Fitting an antibody to stage V sporulation protein G

How does an antibody grip a surface that is both charged and greasy? The site on stage V sporulation protein G, from Bacillota, posed that problem. Its strands mixed lysines and arginines with aliphatic and aromatic side chains. Lysine and arginine are awkward partners in themselves, since their tips seek water or an opposite charge while their long stems can lie against nonpolar groups.

The target sequence was: MEFKAEIKKTFTGPDKLRAVCSVILDDCFLVKNVRVVEGEKGLFVSLPSRRNVKGEWVEHCFPMTKELRAKLSAAVLEAYEAAVQNEAAAVS

The starting antibody Fv was: VH: EVQLEQSGAELMKPGASVKISCKATGYTITDHQLEWIKQRPGHSLEWIGEIDPFYDLTYYNEKVKGKVTFTADASSNTAYMQLSSLTSEDSAVYYCAREDNGFDYWGQGTTLTVSS VL: DIELTQSPATLSVTPGDSVSLSCRASQSISIFLHWYQQKSHESPRLLIKYIKILDSGIPSRFSGSGSGTDFTLSINSVETEDFGVYFCQQDNKYPYTFGGGTKLDIK

A model of the two together, with the target as the first chain:
């Protein structure tokens, strides 16, 4: 399964959100609203989620295997890193 | 049937502020992001920004930073755009549009005329 | 900001002609390209989403193609109701941007 991540916007500031992106699976399936978030252990990738009645974030679309999640996360984080570099270059 | 109804035309003086409303019927505004678009006579469409009423997030085009404020009221199912410190460059038709894999429903537009 | 360049600016045709309208992006926008039609004194109307997917209720004479940076809207056998201005728009990256438009006129 191939992943193409498209970073829509990167963020800086006091909150933990670092990016919003889309992921295209095998050029034929679009997953919108994928997020890059600064966690205590570093950056992580959050899939489309909703709050449940207890106020907890629950993913509604997600990789079911550890290997697939790692592959998706790597693709998103690689795209995020490239986007941050491009924005730094544009500011200069 | 989804419909976005905007407030009526406005004639304003430079330096004033105006608030344009966009009332949704046929869907709940917290289910979709809402886009605001400007169209000056003889110009293309210009994206002003977006509000996500579910997460209470706003994104503004840098070109309008400090001029525009988006709000939404879930109880009236209505979104608002406020423009401040009006100049003649703000004279345009302003649209709200629902985001649902493209801008699938548009308001009828609100004509703003700013004249000295 | 991602610039979308539409060509031609104006296209004059007779009903029954087939036409193609071009949209070029200043950088790759992947699949995130949409097309709108605006008739005189009306709001824009979504025609095509994600390059080639027709919105509900759009006639099949409309089609879209392209990828990455080069996109085309095609109208097979133009009807009188098709005259107006056509805009491409990207939502790959903020700020969202529109092309300058192509006016489709009756000859």
């Amino acid at each position: 399964m191939e992943f193409k991540a498209e970073i829509k916007k990167t963020f800086t500031g006091p909150d933990k959100l670092r990016a919003v992106c889309s992921v295209i699976l095998d050029d034929c399936f679009l997953v919108k609203n994928v997020r890059v978030v600064e966690g205590e252990k570093g950056l992580f990738v959050s899939l489309p989620s909703r709050r449940n009645v207890k106020g907890e974030w629950v993913e509604h679309c997600f990789p079911m295997t550890k290997e697939l999640r790692a592959k998706l996360s790597a693709a998103v984080l690689e795209a995020y890193e490239a986007a941050v570099q491009n924005e730094a270059a544009a500011v200069s | 049937e989804v419909q976005l109804e905007q407030s009526g035309a406005e004639l304003m003086k430079p330096g004033a502020s105006v608030k344009i409303s966009c009332k949704a019927t046929g869907y709940t505004i917290t289910d979709h992001q809402l886009e605001w678009i400007k169209q000056r006579p003889g110009h293309s469409l210009e994206w002003i920004g977006e509000i996500d009423p579910f997460y209470d997030l706003t994104y503004y085009n840098e070109k309008v930073k400090g001029k525009v404020t988006f709000t939404a009221d879930a109880s009236s199912n209505t979104a608002y755009m406020q423009l401040s410190s009006l100049t003649s460059e703000d004279s345009a038709v302003y649209y709200c549009a629902r985001e649902d894999n493209g801008f699938d429903y548009w308001g009828q537009g609100t004509t703003l005329t700013v004249s000295s | 900001d991602i610039e979308l360049t539409q060509s031609p600016a104006t296209l004059s045709v007779t009903p029954g002609d087939s036409v193609s309208l071009s949209c070029r992006a200043s950088q790759s926008i992947s699949i995130f390209l949409h097309w709108y039609q605006q008739k005189s004194h009306e709001s824009p109307r979504l025609l095509i989403k994600y390059i080639k997917i027709l919105d509900s209720g759009i006639p099949s004479r409309f089609s879209g193609s392209g990828s990455g940076t080069d996109f085309t809207l095609s109208i097979n056998s133009v009807e009188t109701e098709d005259f107006g201005v056509y805009f491409c728009q990207q939502d790959n990256k903020y700020p969202y941007t529109f092309g300058g438009g192509t006016k489709l006129d009756i000859k």

All structures and binding effects were computed, with a model rating each interface, and none was measured. Numbering runs sequentially along each chain. Antibody residues carry VH or VL, and all others belong to the target.

At the outset, VL F32 lay against E6, S22, I24 and L30, flanked by VL I31 on I24 and VL Y50 on L30. CDR-L3 ran alongside I7, K8 and K9. VH E99 and VH N101 engaged K32, VH Y59 rested on F11, and VH Y55 on W57.

The first mutant was VH T30D + VL Y94F, and the modelled interface improved. Position 30, in CDR-H1, had no stable contact before or after. In CDR-L3, the phenylalanine kept the tyrosine's packing on K8 and K9 and added a main-chain hydrogen bond with K8. A plain ring may suit those lysine stems, but the two changes could not be credited separately. Both were carried into the current lead.

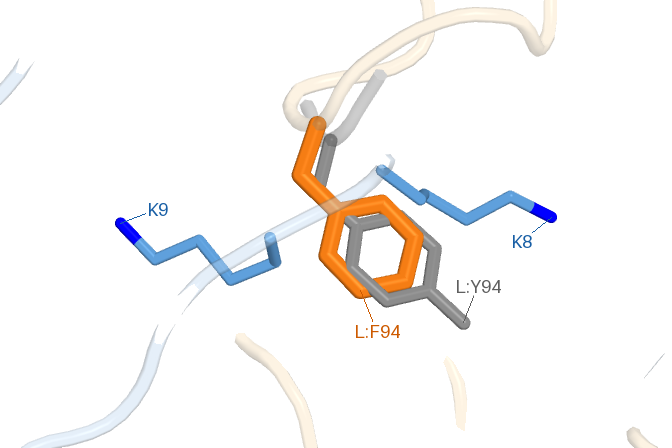
VL Y94F beside K8 and K9, with the old side chain gray, the new one orange and target residues blue. Dashes in these pictures mark polar contacts in a single prediction; only those that persist from model to model count as bonds in the text.

With VH D31E, predicted affinity was essentially unchanged. Neither acid held a steady contact from this CDR-H1 position, and a new hydrogen bond from VH Y55 to R35 brought no evident benefit. The aspartate stayed.

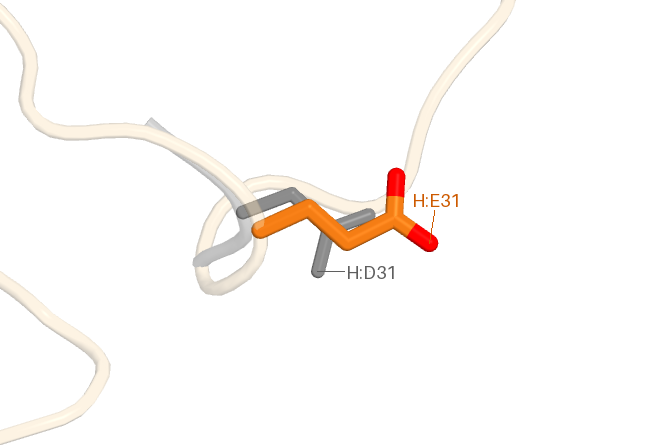
VH D31E, with no target residue near enough to be drawn.

VL I31G + VL D91Y + VL F94D was predicted to bind far more weakly. The model could not place this mutant reliably, so its contacts were unknown. The isoleucine had covered I24, the phenylalanine had covered K8 and K9, and the aspartate had only grazed K8. Removing nonpolar surface while adding bulk near K8 could plausibly have spoiled the fit.

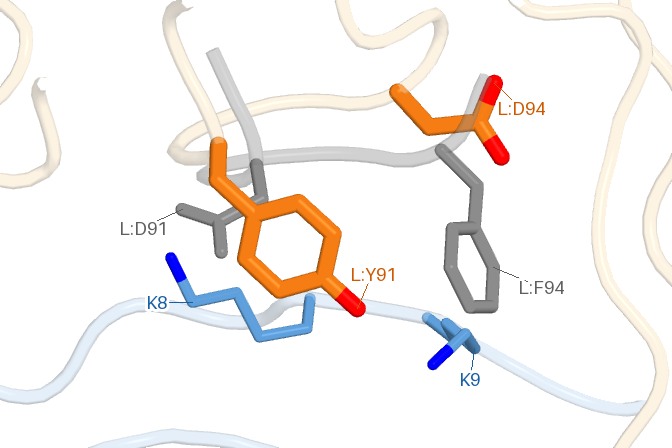
VL F94D and VL D91Y, shown with K8 and K9.

VH F54N came next, and predicted affinity increased greatly. In CDR-H2, the phenylalanine had leaned on W57. The asparagine instead hydrogen-bonded to the backbone of S49 and packed against R50. Its neighbors joined in: VH Y55 bonded to the S49 backbone, the VH D31 backbone to R50, and VH Q33 to N33. A small amide apparently let the loops settle against polar groups that a phenyl ring could not satisfy. This mutant became the current lead.

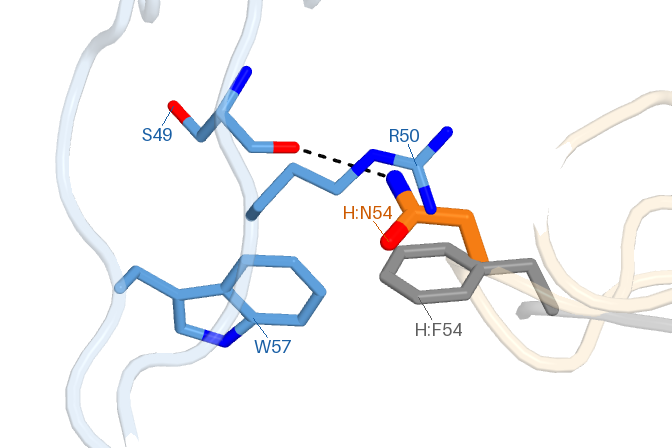
VH F54N with S49, R50 and W57.

For VL N92L + VL F94Y, the modelled interface deteriorated. The asparagine had merely brushed E6, I7 and K8, whereas the leucine packed on E6. The tyrosine kept the phenylalanine's contacts. A greasy group beside a carboxylate may have been costly, or the restored hydroxyl may have been, but the contacts did not settle it.

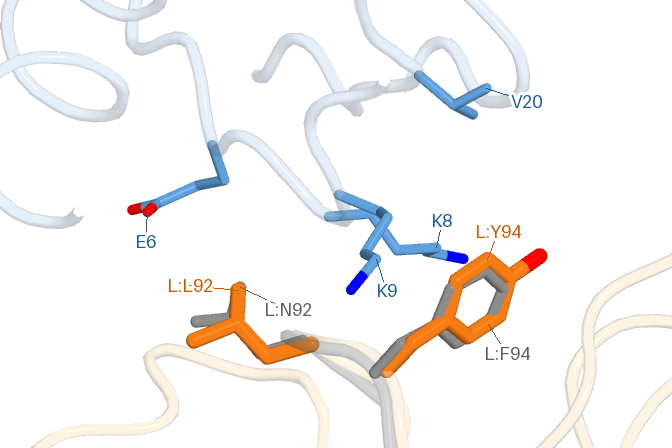
VL F94Y and VL N92L among E6, K8, K9 and V20.

VH Y55R was inferior by the score. Like the tyrosine, the arginine packed on R35 and W57 and bonded to the S49 backbone, but it also brought a positive charge close to R35. Repulsion was the likely cost, perhaps along with the loss of the aromatic ring.

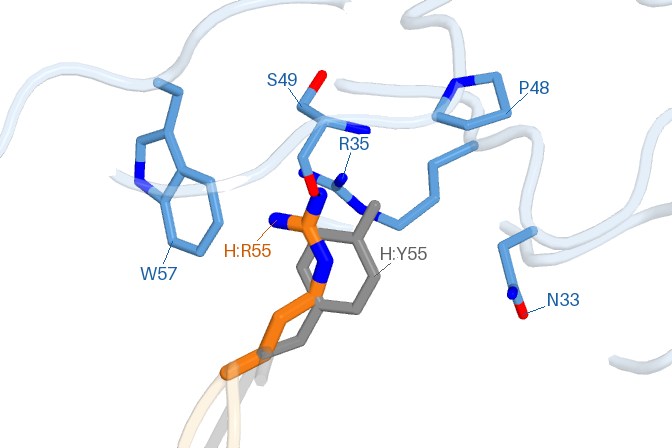
VH Y55R with N33, R35, P48, S49 and W57.

With VH Y55N + VH N101L + VL F94Y, predicted affinity decreased sharply. VH N55 still reached W57 but gave up R35 and S49. The leucine in CDR-H3 could not replace the asparagine's hydrogen bond to K32, and VL Y94 kept its packing without the main-chain bond to K8. The bonds from VH D31 to R50 and VH Q33 to N33 also vanished, so the damage was widespread and hard to assign.

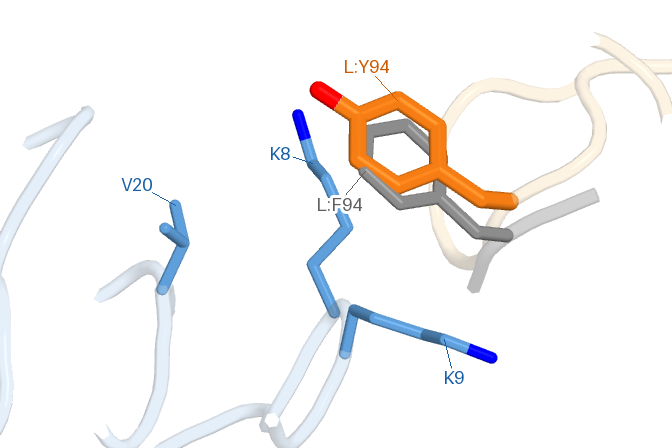
VL F94Y next to K8, K9 and V20.

VL K93I + VL F94K was predicted to bind much more weakly. The isoleucine lost the lysine's hydrogen bond to the I7 backbone. VL K94 retained the main-chain bond with K8 but no longer packed on K8 or K9. VL Y96 also let go of K8, although the VL D91 backbone gained a bond to it. Exchanging a ring for a positive charge beside two lysines was probably the larger liability.

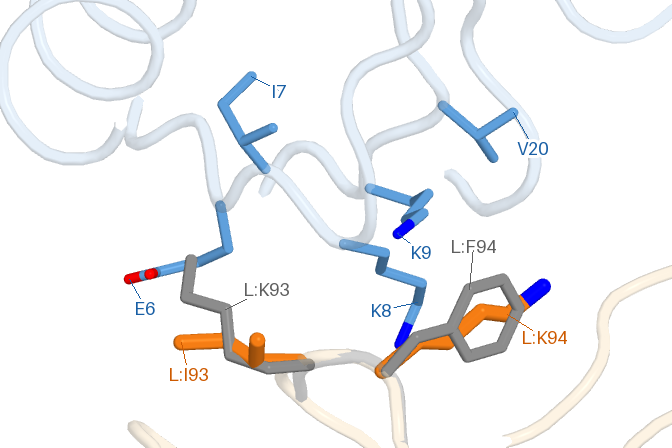
VL F94K and VL K93I with E6, I7, K8, K9 and V20.

VH E99D left the modelled interface about as good as before. The glutamate in CDR-H3 had formed a salt bridge with K32, which the shorter aspartate scarcely reached. That bridge therefore seemed to contribute little here. The current lead was retained.

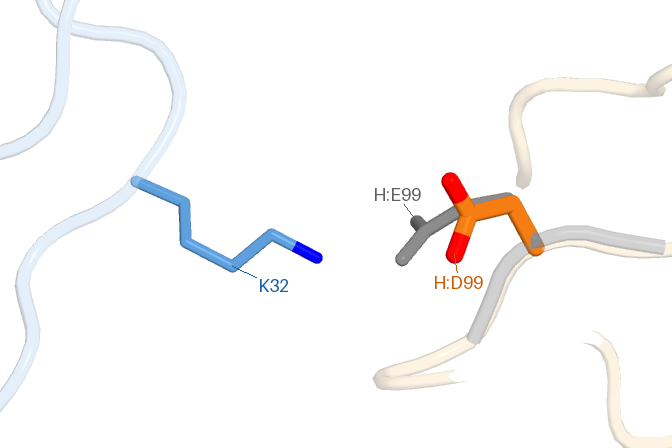
VH E99D and K32.

The mutant VH L57M + VH E99D + VH D100G was superior by the score. In CDR-H2, the methionine traded the leucine's packing on L17 for glancing contact with D15, L17 and R35. Position 100 had no steady contact as either residue, but this time VH D99 did form the salt bridge with K32. The glycine may have freed CDR-H3 to bring the shorter acid into range, though no mutant tested it alone. All three changes entered the current lead, in which VH D31 formed a salt bridge with R50 and the VH D30 backbone bonded to the same arginine.

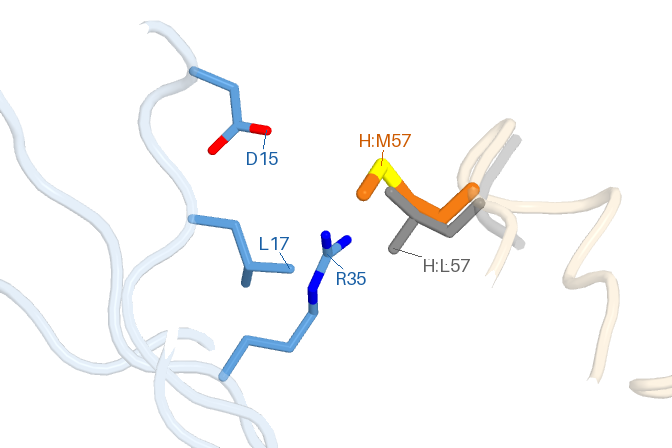
VH L57M with D15, L17 and R35.

The modelled interface deteriorated markedly with VH Y55L + VL K93W. The leucine held on to R35 but lost W57 and S49, while the tryptophan hardly met I7 and K8 and made no bond to the I7 backbone. The bonds from VH D30 to R50 and VH N54 to S49 went too, suggesting that the tyrosine had helped position its neighbors.

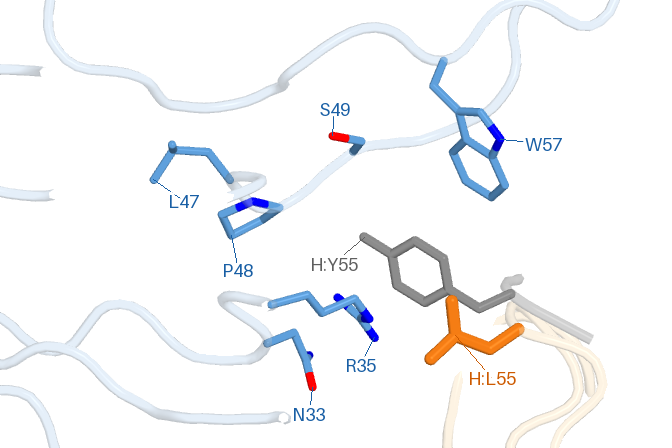
VH Y55L with N33, R35, L47, P48, S49 and W57.

VH D31N + VH Y55S + VH N101H brought a large decrease in predicted affinity. Neutralizing VH D31 removed its salt bridge with R50, the serine kept only a faint contact with W57, and the histidine lost the hydrogen bond to K32. VH N54 also released S49. A new bond from the VH G100 backbone to K32 evidently could not offset these combined losses.

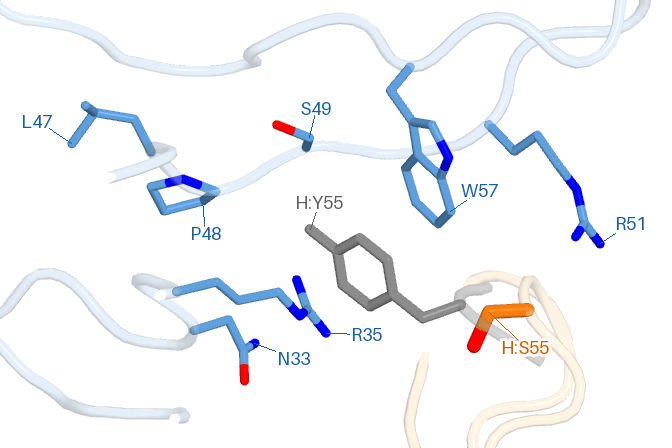
VH Y55S with N33, R35, L47, P48, S49, R51 and W57.

VH Y55G + VL F94Y was predicted to bind more weakly. The glycine only skimmed R51 and W57, and VH N54 again lost its bond to S49. VL Y94 preserved the phenylalanine's contacts, which pointed toward the missing CDR-H2 ring as the main cause without proving it.

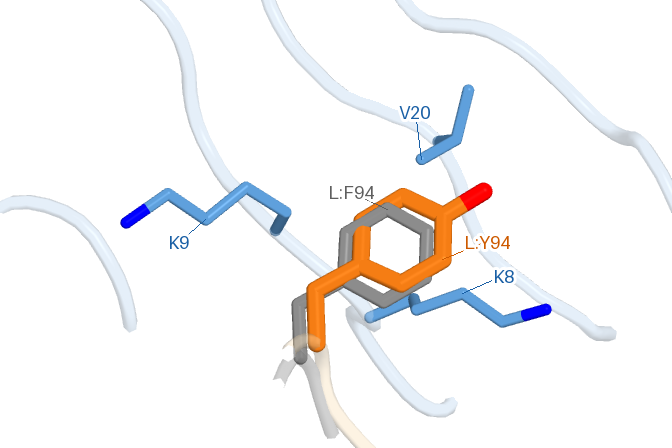
VL F94Y alongside K8, K9 and V20.

For VL K93Y, predicted affinity held roughly level. The tyrosine gave up the bond to the I7 backbone and lay loosely near E6, I7 and K8, while VL N92 gained a hydrogen bond to E6. The lysine thus appeared replaceable, which hinted that the earlier mutants at this position had suffered mainly from their accompanying changes. The current lead kept its lysine.

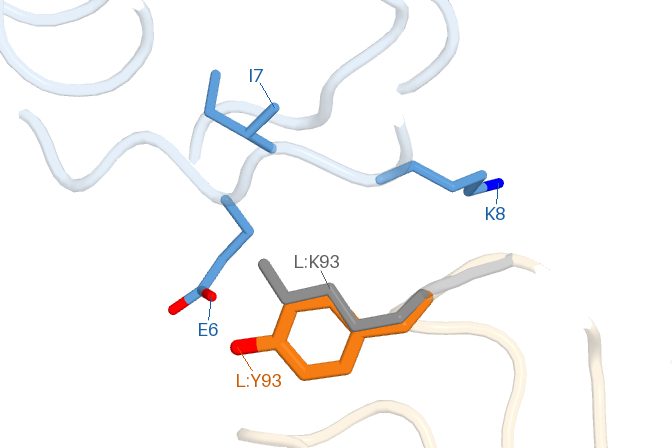
VL K93Y with E6, I7 and K8.

VH N54Q + VL Y50F proved inferior by the score. The glutamine lost the bond to S49 and made only light contact with R50 and W57, and the VH D30 backbone released R50. In CDR-L2, phenylalanine packed on L30 just as tyrosine had. The likelier explanation was that an extra methylene put the amide out of register.

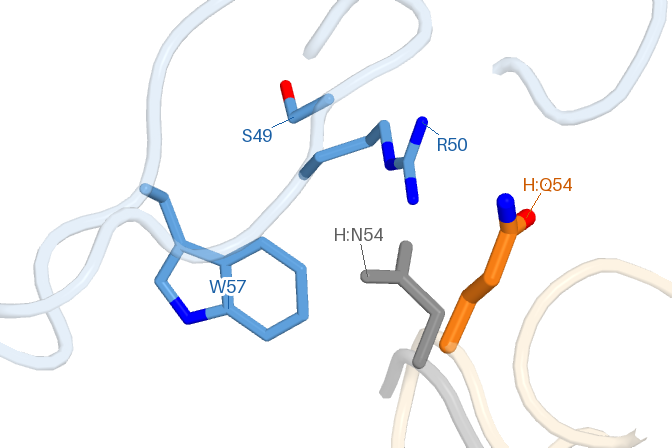
VH N54Q with S49, R50 and W57.

With VH Y55D + VL Y96N, predicted affinity decreased steeply. The aspartate formed a salt bridge with R35, as did VH D52, and VH N54 now packed on W57. However, the tyrosine's packing and its bond to S49 were gone. In CDR-L3, the asparagine barely reached K8, which VL Y96 had both packed against and hydrogen-bonded. New charge pairs apparently did not repay the loss of both rings.

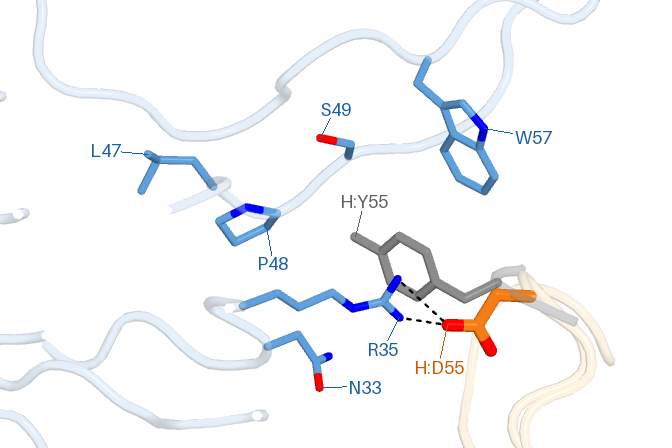
VH Y55D with N33, R35, L47, P48, S49 and W57.

For VH Y55V + VL D91E, the modelled interface deteriorated. The valine touched W57 but neither covered R35 nor bonded to S49. Glutamate at VL 91 remained as marginal to K8 as aspartate had been, so the smaller CDR-H2 side chain was the more probable cause.

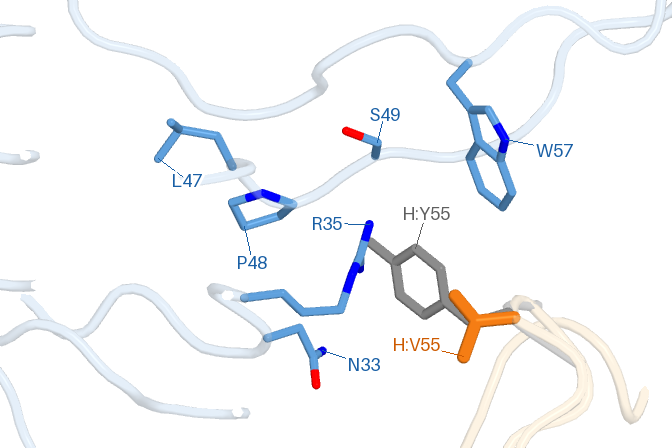
VH Y55V with N33, R35, L47, P48, S49 and W57.

The best design overall carried VH T30D + VH F54N + VH L57M + VH E99D + VH D100G + VL Y94F. It had a confidently modelled interface and was predicted to bind far more tightly than the starting antibody.

Its sequence was: VH: EVQLEQSGAELMKPGASVKISCKATGYTIDDHQLEWIKQRPGHSLEWIGEIDPNYDMTYYNEKVKGKVTFTADASSNTAYMQLSSLTSEDSAVYYCARDGNGFDYWGQGTTLTVSS VL: DIELTQSPATLSVTPGDSVSLSCRASQSISIFLHWYQQKSHESPRLLIKYIKILDSGIPSRFSGSGSGTDFTLSINSVETEDFGVYFCQQDNKFPYTFGGGTKLDIK

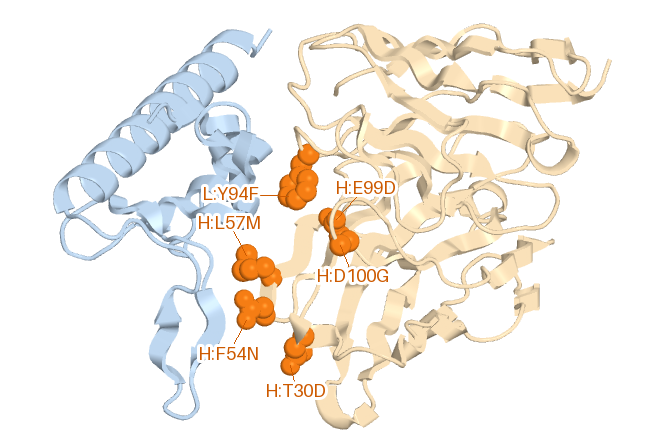
The final complex, with the target pale blue, the antibody pale orange and side chains that differ from the start as orange spheres.

What, then, did this target want? The clearest preference in the predictions was for a short amide at VH 54, bonded to the S49 backbone, beside a tyrosine at VH 55 that spanned R35 and W57 and also bonded to S49. Every mutant lacking that tyrosine fared worse, although only arginine was tested alone. Around this pair, the favored design met basic residues with polar partners: an acid at VH 31 for R50, and an acid at VH 99 with asparagine at VH 101 for K32.

Along K8 and K9, the predictions favored rings, with phenylalanine at VL 94 and tyrosine at VL 96, while VL 93 tolerated lysine or tyrosine. VL I31, VL F32 and VL Y50 covered the patch around I24 and L30, and VH Y59 covered F11, though none was tested singly. The predictions argued against positive charge near R35 or the K8 and K9 pair, against a longer or aromatic side chain at VH 54, and against giving up a well-seated ring for a salt bridge.